Client: Which surface of the target does this antibody Fv cover? The target is a type II secretion system F family protein from an Armatimonadota bacterium, possibly a single domain of it.

The target sequence is: MTVSPTELDDFTRAFSSRVDSGESLTAVLGTLATTATNPTLSQAAADLVNDLRGGATLSQGMAKHPSVFDDEYRTVIRRGEATGRLDDALRILA

The starting Fv is: VH: EVQLVESGGGLVQPGGSLRLSCATSGYTFTDYRIHWMRQAPGKGLEWVAGIFPEYGTTSHNQRFMDRFTISVDKSTSTAYMQMNSLRAEDTAVYYCARPRSRSVSSGSGVLYVWGQGTLVTVSS VL: DIQMTQSPSSLSASVGDRVTITCRASQDILGVLNWYQQKPGKAPKLLIYYADNLESGVPSRFSGSGSGTDYTLTISSLQPEDFATYYCQQRYTSDRTFGQGTKVEIK

Folding the sequences together gives this model.
Amino acid sequence: MTVSPTELDDFTRAFSSRVDSGESLTAVLGTLATTATNPTLSQAAADLVNDLRGGATLSQGMAKHPSVFDDEYRTVIRRGEATGRLDDALRILA
Amino acid sequence: EVQLVESGGGLVQPGGSLRLSCATSGYTFTDYRIHWMRQAPGKGLEWVAGIFPEYGTTSHNQRFMDRFTISVDKSTSTAYMQMNSLRAEDTAVYYCARPRSRSVSSGSGVLYVWGQGTLVTVSS
Amino acid sequence: DIQMTQSPSSLSASVGDRVTITCRASQDILGVLNWYQQKPGKAPKLLIYYADNLESGVPSRFSGSGSGTDYTLTISSLQPEDFATYYCQQRYTSDRTFGQGTKVEIK
């Protein structure tokens, strides 16, 4: 099932808000996996939790889901990771 | 292919009004934001406003938000900008543009498809 | 709001020259900076997105670099079709500020 621009926008805003509140990436993504109504988006979030636990970076995990997180999205995430500013990266994408 | 075509520019007196149109084709209109930029003669680019057609939600450069409003007509895949209380300083070429990717949420749109522009001249 | 300052405002160069244009942001913008080319009477054309990503179909003589507040557009060997005005734009904040432009002219 295709993820709409609106669904991704809502997901990204929730992601940004929870990271800003100080929650860990795996905790935030775990919550998003259970609350997302689009099953493709829910599964992508669940896969990201597993990838992060396995030692992958967020952008590496997102590269496995290019129909959800395209090259522009992933580029901003990768820059946030490289500079320790993932909160800023998510806010930009929100 | 993907096209954006502006129209509705022209000569208007100070205090007047114009409505600009941005007719789009070649893509799903409701999947992408539309932004308006302007460029005064011999000057740089300035962002004016943007709209997400699916919900009609707008964002505005605060400099213009009391005089310029934007809207869409989903049935004709057209965006509009209503400009009121026009001043000489509003003389510019007005462009509409669409982001590069539909999967980018509200935040980071990289403008890729631009219309040819429509000239608005405000003088007496 | 974020101010974007381009340098130089204009330059003259010959075909084959290496041209460097800089853009400085008033604060760190996390590399969320785009470069556009505009020829007289035409709409802007996207060249580089997010500081260093070359847009599809743009010649490889164009490149972008930089981080933090300082960004650079480079044309490695200027061609006749590259005489234009170049703009940077930040999208780190919602105000989407453009630089004032750098005009590249024939020497």

Consultant: It covers a mostly helical surface. VH lies over the target's Pro5, Thr6 and Asp9 and reaches an acidic stretch, Asp70 to Glu72. VL shares that stretch and continues across Arg79 and Arg85 to Ile92. Numbering is sequential along each chain, with no antibody scheme applied. Every structure and every judgment about binding here comes from computation, with no measurement behind it.

Client: With that Fv as the baseline, what happens with VH Ser106Asn in CDR-H3 and VL Asn53Leu in CDR-L2?

Consultant: The pair is predicted to be harmful. VH Ser106 hydrogen bonds to the target's Asp9 and the backbone of Ala94, while VL Asn53 only grazes Thr75 and Arg79. The longer asparagine may not fit serine's bonding geometry, but this design has no reliable pose in which to check. The baseline stays.

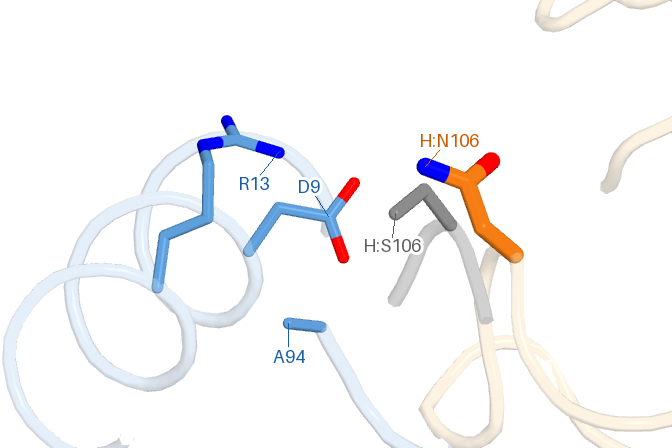
VH Ser106Asn near the target's Asp9, Arg13 and Ala94, with the old side chain gray, the new one orange and target residues blue. Dashes in these pictures mark polar contacts in a single prediction; a bond that most other predictions lack is treated as absent in the text.

Client: What about VL Asp28Val in CDR-L1 with VL Tyr49Arg in the framework?

Consultant: That is predicted to be very harmful. VL Asp28 forms a salt bridge with the target's Arg85, which valine cannot do. VL Tyr49 hydrogen bonds to the target's Asp71 and rests against Glu72. Arginine might seem suited to those acids, yet no dependable complex emerges, and either substitution could be responsible.

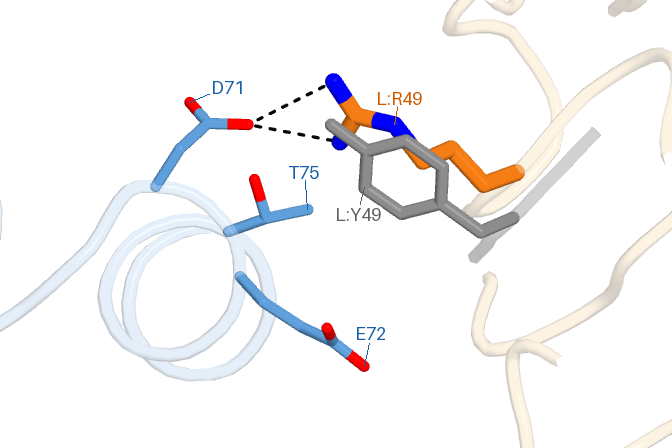
VL Tyr49Arg beside the target's Asp71, Glu72 and Thr75.

Client: How does VH Arg102Pro fare with VL Leu30Gly and Tyr92Glu?

Consultant: Together they are predicted to be severely harmful. VH Arg102, in CDR-H3, lies against the target's Pro5. VL Leu30, in CDR-L1, nestles among the target's Arg79, Arg85, Ala89 and Ile92. VL Tyr92, in CDR-L3, hydrogen bonds to the target's Arg85, Asp88 and Arg91 and covers Ile92. The new pose is uncertain, but glycine presumably leaves a gap, glutamate brings like charge toward Asp88, and proline constrains its loop.

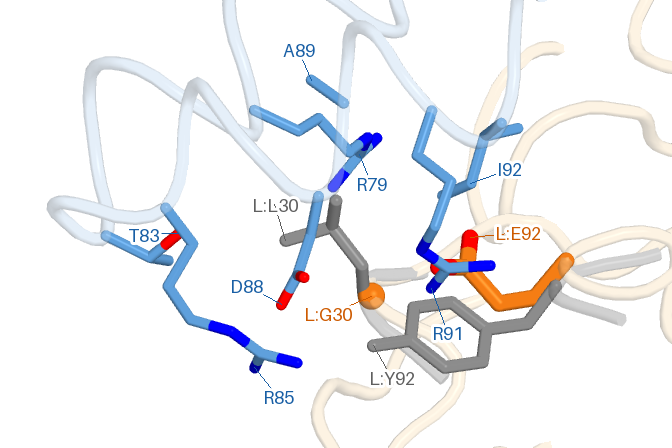
VL Tyr92Glu and Leu30Gly, overlaid on the baseline pose, with the target's Arg79, Arg85, Asp88, Ala89 and Ile92.

Client: And VH Gly107Arg with Val110Thr, both in CDR-H3?

Consultant: This design is predicted to be harmful. VH Gly107 skims the target's last residues, Ile92 to Ala94, and VH Val110 sits against Glu72. Arginine may crowd the loop, and threonine makes a nonpolar contact more polar. Without a trustworthy pose, both remain guesses.

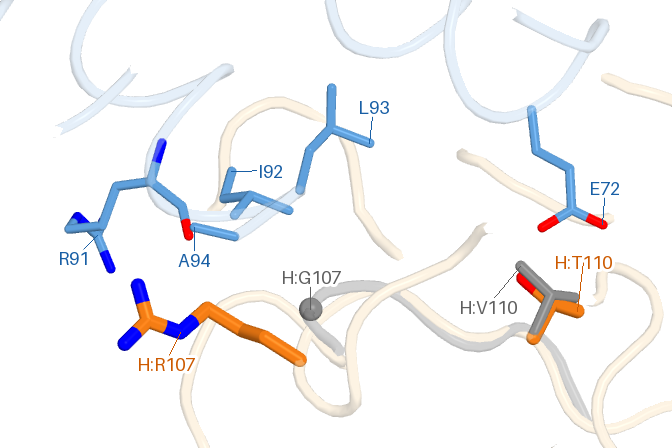
VH Gly107Arg and Val110Thr, overlaid on the baseline pose, near the target's Glu72 and Arg91 to Ala94.

Client: Suppose VH Ser105Gly comes with VL Leu30Lys and Tyr49His.

Consultant: The combination is predicted to be strongly harmful, and it yields no clear binding arrangement. VH Ser105, in CDR-H3, touches the target's Asp9 and hydrogen bonds to the Leu93 backbone; glycine has no hydroxyl to offer. Lysine at VL 30 would put positive charge beside the target's Arg79 and Arg85, and histidine at VL 49 may fall short of Asp71.

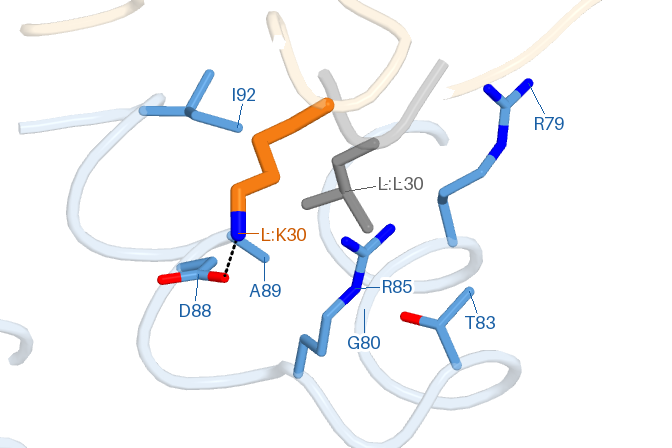
VL Leu30Lys among the target's Arg79, Thr83, Arg85, Ala89 and Ile92.

Client: What comes of VH Gly107Asp with VL Gly31Leu and Tyr49Phe?

Consultant: These are predicted to be very harmful as well. Phenylalanine keeps the ring at VL 49 but lacks the hydroxyl that bonds to the target's Asp71. VL Gly31, in CDR-L1, brushes the target's Arg79, and both it and VH Gly107 gain side chains where room may be scarce. The pose is unresolved, so I cannot blame the hydroxyl alone.

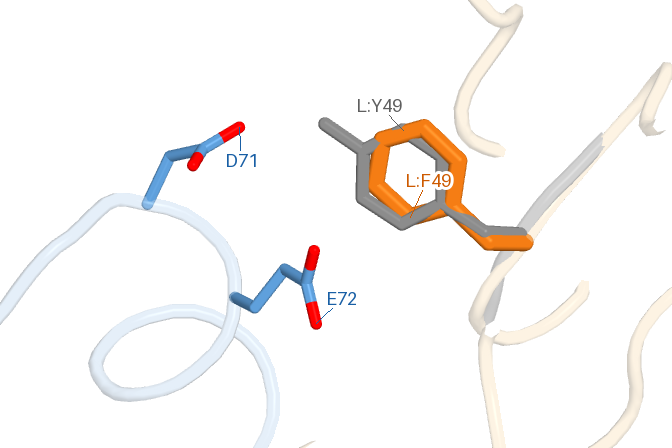
VL Tyr49Phe, overlaid on the baseline pose, beside the target's Asp71 and Glu72.

Client: How about VH Leu111Phe and Tyr112Leu, at the end of CDR-H3?

Consultant: They are predicted to be helpful, and this design becomes the baseline. Neither position keeps steady contact with the target, before or after. Elsewhere, VH Ser105 now packs against the target's Leu93, while VH Ser103 loses its hydrogen bond to Asp70, and VH Val104 and Val110 leave Glu72. VH Arg33 also approaches the like-charged Arg13 of the target. The loop may be reseated from its base, but these contacts do not explain the gain.

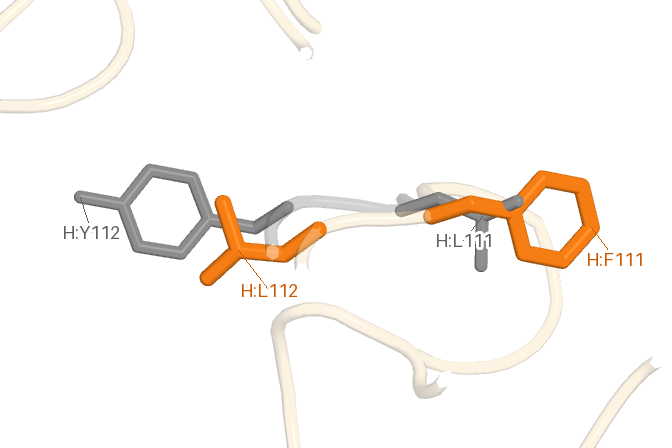
VH Leu111Phe and Tyr112Leu, with no target residue near enough to be drawn.

Client: On that baseline, what do VH Ser105Glu and VL Tyr49Leu do?

Consultant: The two are predicted to be highly harmful. VH Ser105 now lies against the target's Leu93 and Ala94 and hydrogen bonds to their backbone, a snug place for a long, charged glutamate. Leucine at VL 49 cannot keep the hydrogen bond to the target's Asp71. No credible pose shows which matters more.

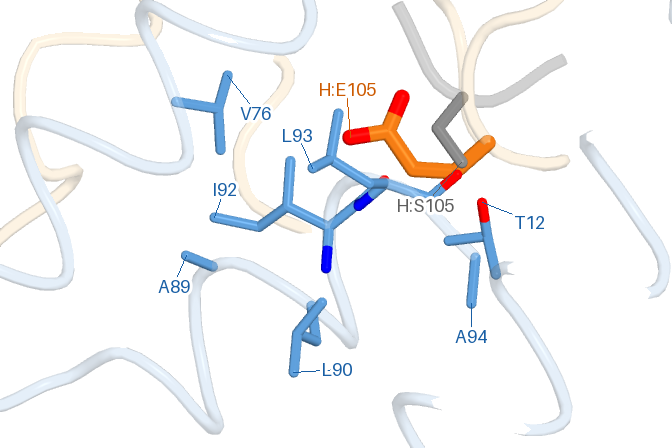
VH Ser105Glu, overlaid on the baseline pose, near the target's Thr12, Val76 and Ile92 to Ala94.

Client: And VL Tyr49Glu with Tyr92Lys?

Consultant: That exchange is predicted to be very harmful and leaves the pose undetermined. Glutamate at VL 49 would face the target's acidic Asp71 and Glu72. VL Tyr92 bonds to both Arg85 and Asp88 of the target while covering Ile92. Lysine could attract the aspartate, but would probably repel the arginine and replace the ring poorly.

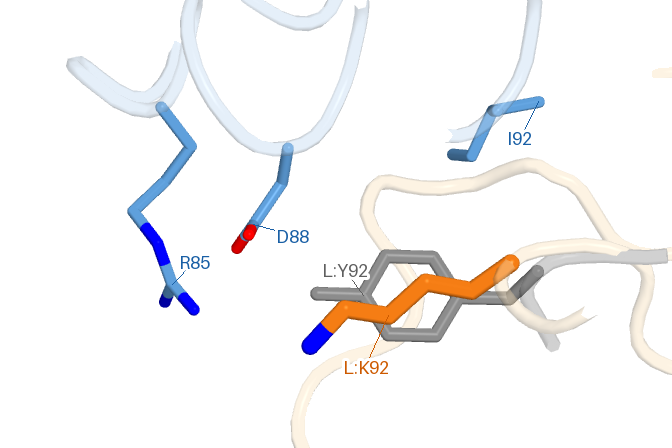
VL Tyr92Lys beside the target's Arg85, Asp88 and Ile92.

Client: What about VH Ser106Tyr with Gly107Ala?

Consultant: This pair is predicted to be harmful. In the baseline, both VH residues only brush the target. VH Tyr106 now packs against the target's Glu72 and Leu93 and makes a backbone hydrogen bond with Leu93, while VH Ala107 grazes Ile92. The added contact does not explain the decline; perhaps larger residues strain the loop.

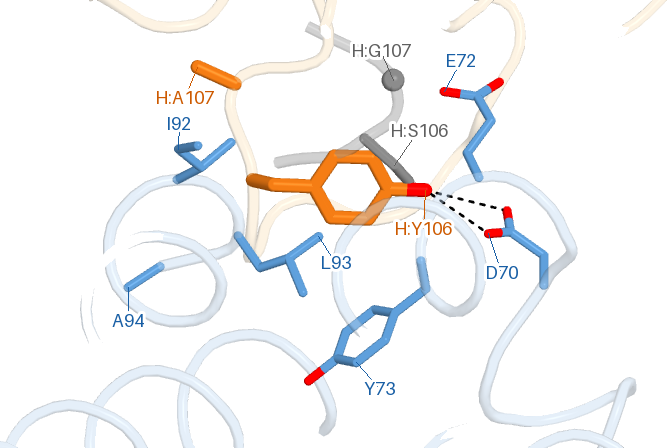
VH Ser106Tyr and Gly107Ala, with the baseline binder overlaid on the new pose, near the target's Glu72, Tyr73, Ile92 and Leu93.

Client: How do VH Val104Ile and Gly107Ser do alongside VL Arg91Lys?

Consultant: As a set, they are predicted to be harmful. VH Ile104 keeps valine's contact with the target's Asp9 and adds Pro5. VH Ser107 touches the target's Ile92 and hydrogen bonds to its backbone, while VL 91, in CDR-L3, stays marginal. However, VH Ser101 loses its hydrogen bond to the target's Asp70, VH Ser105 its packing against Leu93, and VL Tyr92 its packing against Asp88. Those losses may outweigh the local gains.

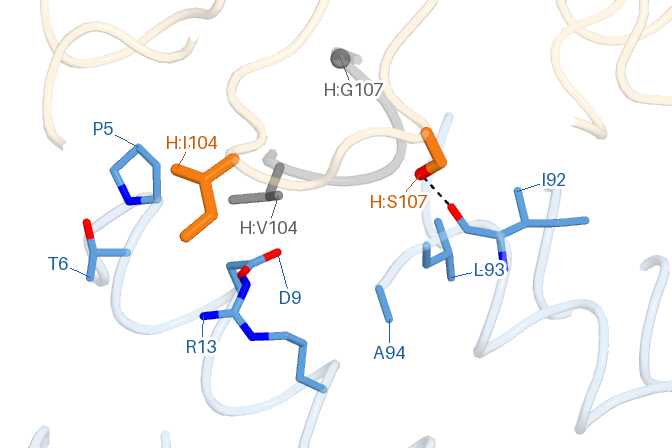
VH Val104Ile and Gly107Ser near the target's Pro5, Asp9, Ile92 and Leu93.

Client: What follows from VL Leu30Phe with Tyr92Ser?

Consultant: The result is predicted to be severely harmful, with no convincing pose. VL Leu30 now fits against the target's Arg79, Thr83 and Ala89, where a rigid ring may be awkward. Serine keeps a hydroxyl at VL 92, but is probably too short to reach the target's Arg85 and Asp88 or cover Ile92.

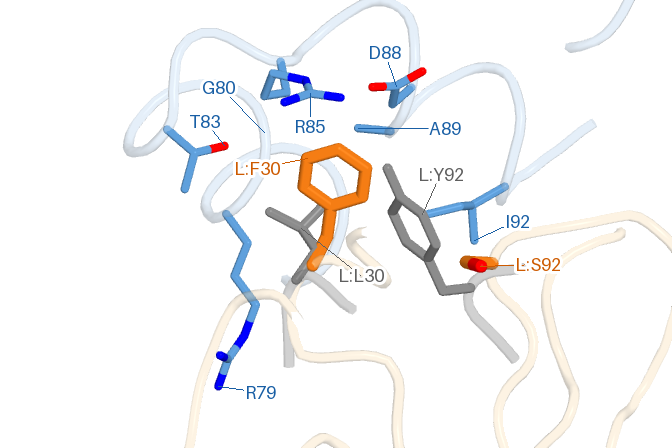
VL Leu30Phe and Tyr92Ser near the target's Arg79, Thr83, Arg85, Asp88 and Ile92.

Client: And VL Leu30Tyr with Asn53Trp?

Consultant: These too are predicted to be very harmful, and the pose is again unclear. Both put large rings near the target's Arg79, which VL Leu30 rests against and VL Asn53 only skims. Smaller, charged and aromatic replacements at VL 30 all fare poorly, suggesting a leucine-shaped site, though each comes with other substitutions.

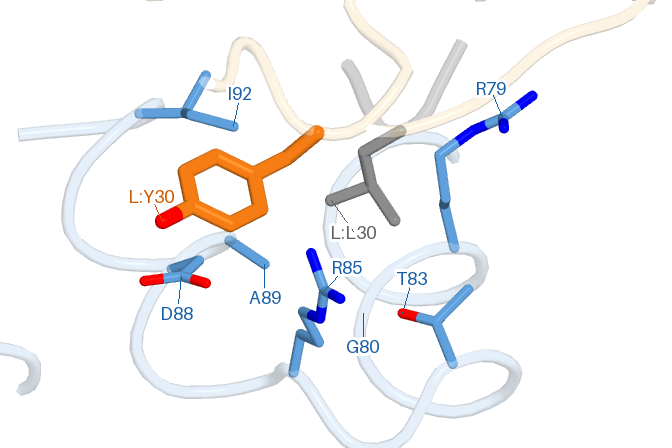
VL Leu30Tyr among the target's Arg79, Gly80, Thr83 and Ala89.

Client: What happens with VH Tyr55His in CDR-H2 and VL Glu55Gln in CDR-L2?

Consultant: They are predicted to be very helpful, giving a new baseline. VH Tyr55 packs against the target's Thr6, which histidine only grazes, and VL 55 has no lasting target contact either way. VH Val110 returns to the target's Glu72, VH Arg33 moves away from Arg13, and VH Asp31 leaves Pro5. Less repulsion may contribute, including from removing an acid on a binder that faces an acidic patch. Neither substitution can claim the credit alone.

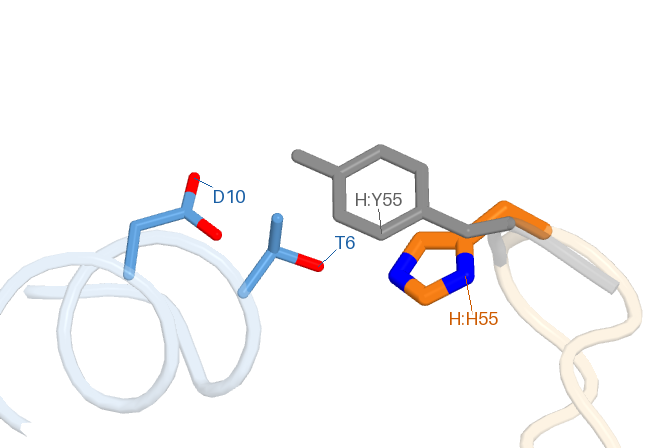
VH Tyr55His near the target's Thr6 and Asp10.

Client: From there, what about VH His55Arg, Ser103Tyr and Val104Gly?

Consultant: The trio is predicted to be helpful and is carried forward. VH Arg55 packs against the target's Thr6 and forms a salt bridge with Asp10, although it nears Arg13. Where VH Ser103 made only glancing contact, tyrosine lies against the target's Leu8 and Asp70 and hydrogen bonds to the Ser67 backbone. VH 104 goes from no steady contact to brushing the target's Asp9 and Leu93. VH Phe52 also gains contact with Thr6, while VH Ser101 loses its packing against Glu72. The salt bridge and the better-filled surface plausibly contribute, but their shares are unknown.

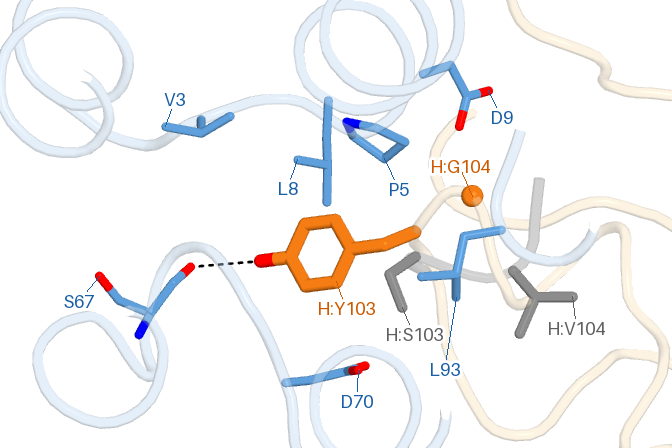
VH Ser103Tyr and Val104Gly near the target's Leu8, Asp9, Ser67, Asp70 and Leu93.

Client: Which design is best overall?

Consultant: That last one, which has a confidently modelled interface and is predicted to be far better than the start. It carries VH Tyr55Arg, Ser103Tyr, Val104Gly, Leu111Phe and Tyr112Leu, plus VL Glu55Gln.

Its sequence is: VH: EVQLVESGGGLVQPGGSLRLSCATSGYTFTDYRIHWMRQAPGKGLEWVAGIFPERGTTSHNQRFMDRFTISVDKSTSTAYMQMNSLRAEDTAVYYCARPRSRYGSSGSGVFLVWGQGTLVTVSS VL: DIQMTQSPSSLSASVGDRVTITCRASQDILGVLNWYQQKPGKAPKLLIYYADNLQSGVPSRFSGSGSGTDYTLTISSLQPEDFATYYCQQRYTSDRTFGQGTKVEIK

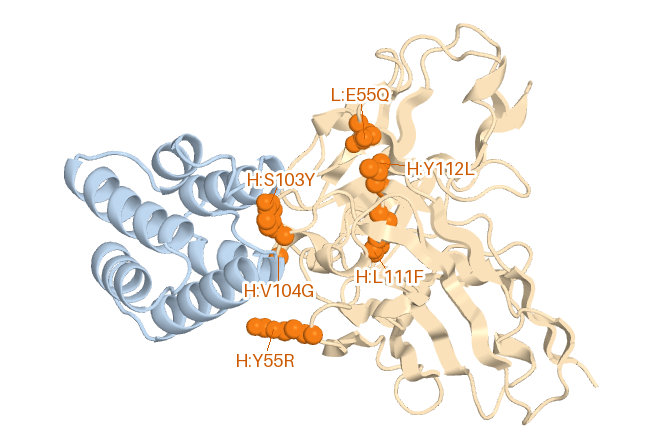
The whole final complex, with the target pale blue, the binder pale orange and side chains that differ from the start as orange spheres.

Client: So what does this target want from a binder?

Consultant: The predictions favor matching its charges patch by patch. VH Arg33, Arg55 and Arg100 meet the target's Asp9, Asp10 and Asp71–Glu72 respectively, while VL Asp28 and Asp52 meet Arg85 and Arg79.

They also favor tyrosines that both pack and hydrogen bond: VL Tyr49 and Tyr50 around the target's Glu72, VL Tyr92 at Asp88, and VH Tyr103 between Leu8 and Ser67. Nonpolar contact comes from VL Leu30 at the target's Ala89, VH Phe52 at Pro5 and Thr6, and VH Val110 at Glu72. Away from the target, they favor VH Phe111 with Leu112, and a neutral glutamine at VL 55.

They disfavor replacing VL Leu30, Tyr49 or Tyr92, and enlarging the small residues at VH 105 to 107, even when that adds contacts. Because every design combines substitutions, these preferences are inferred from patterns, and none is established for a single position.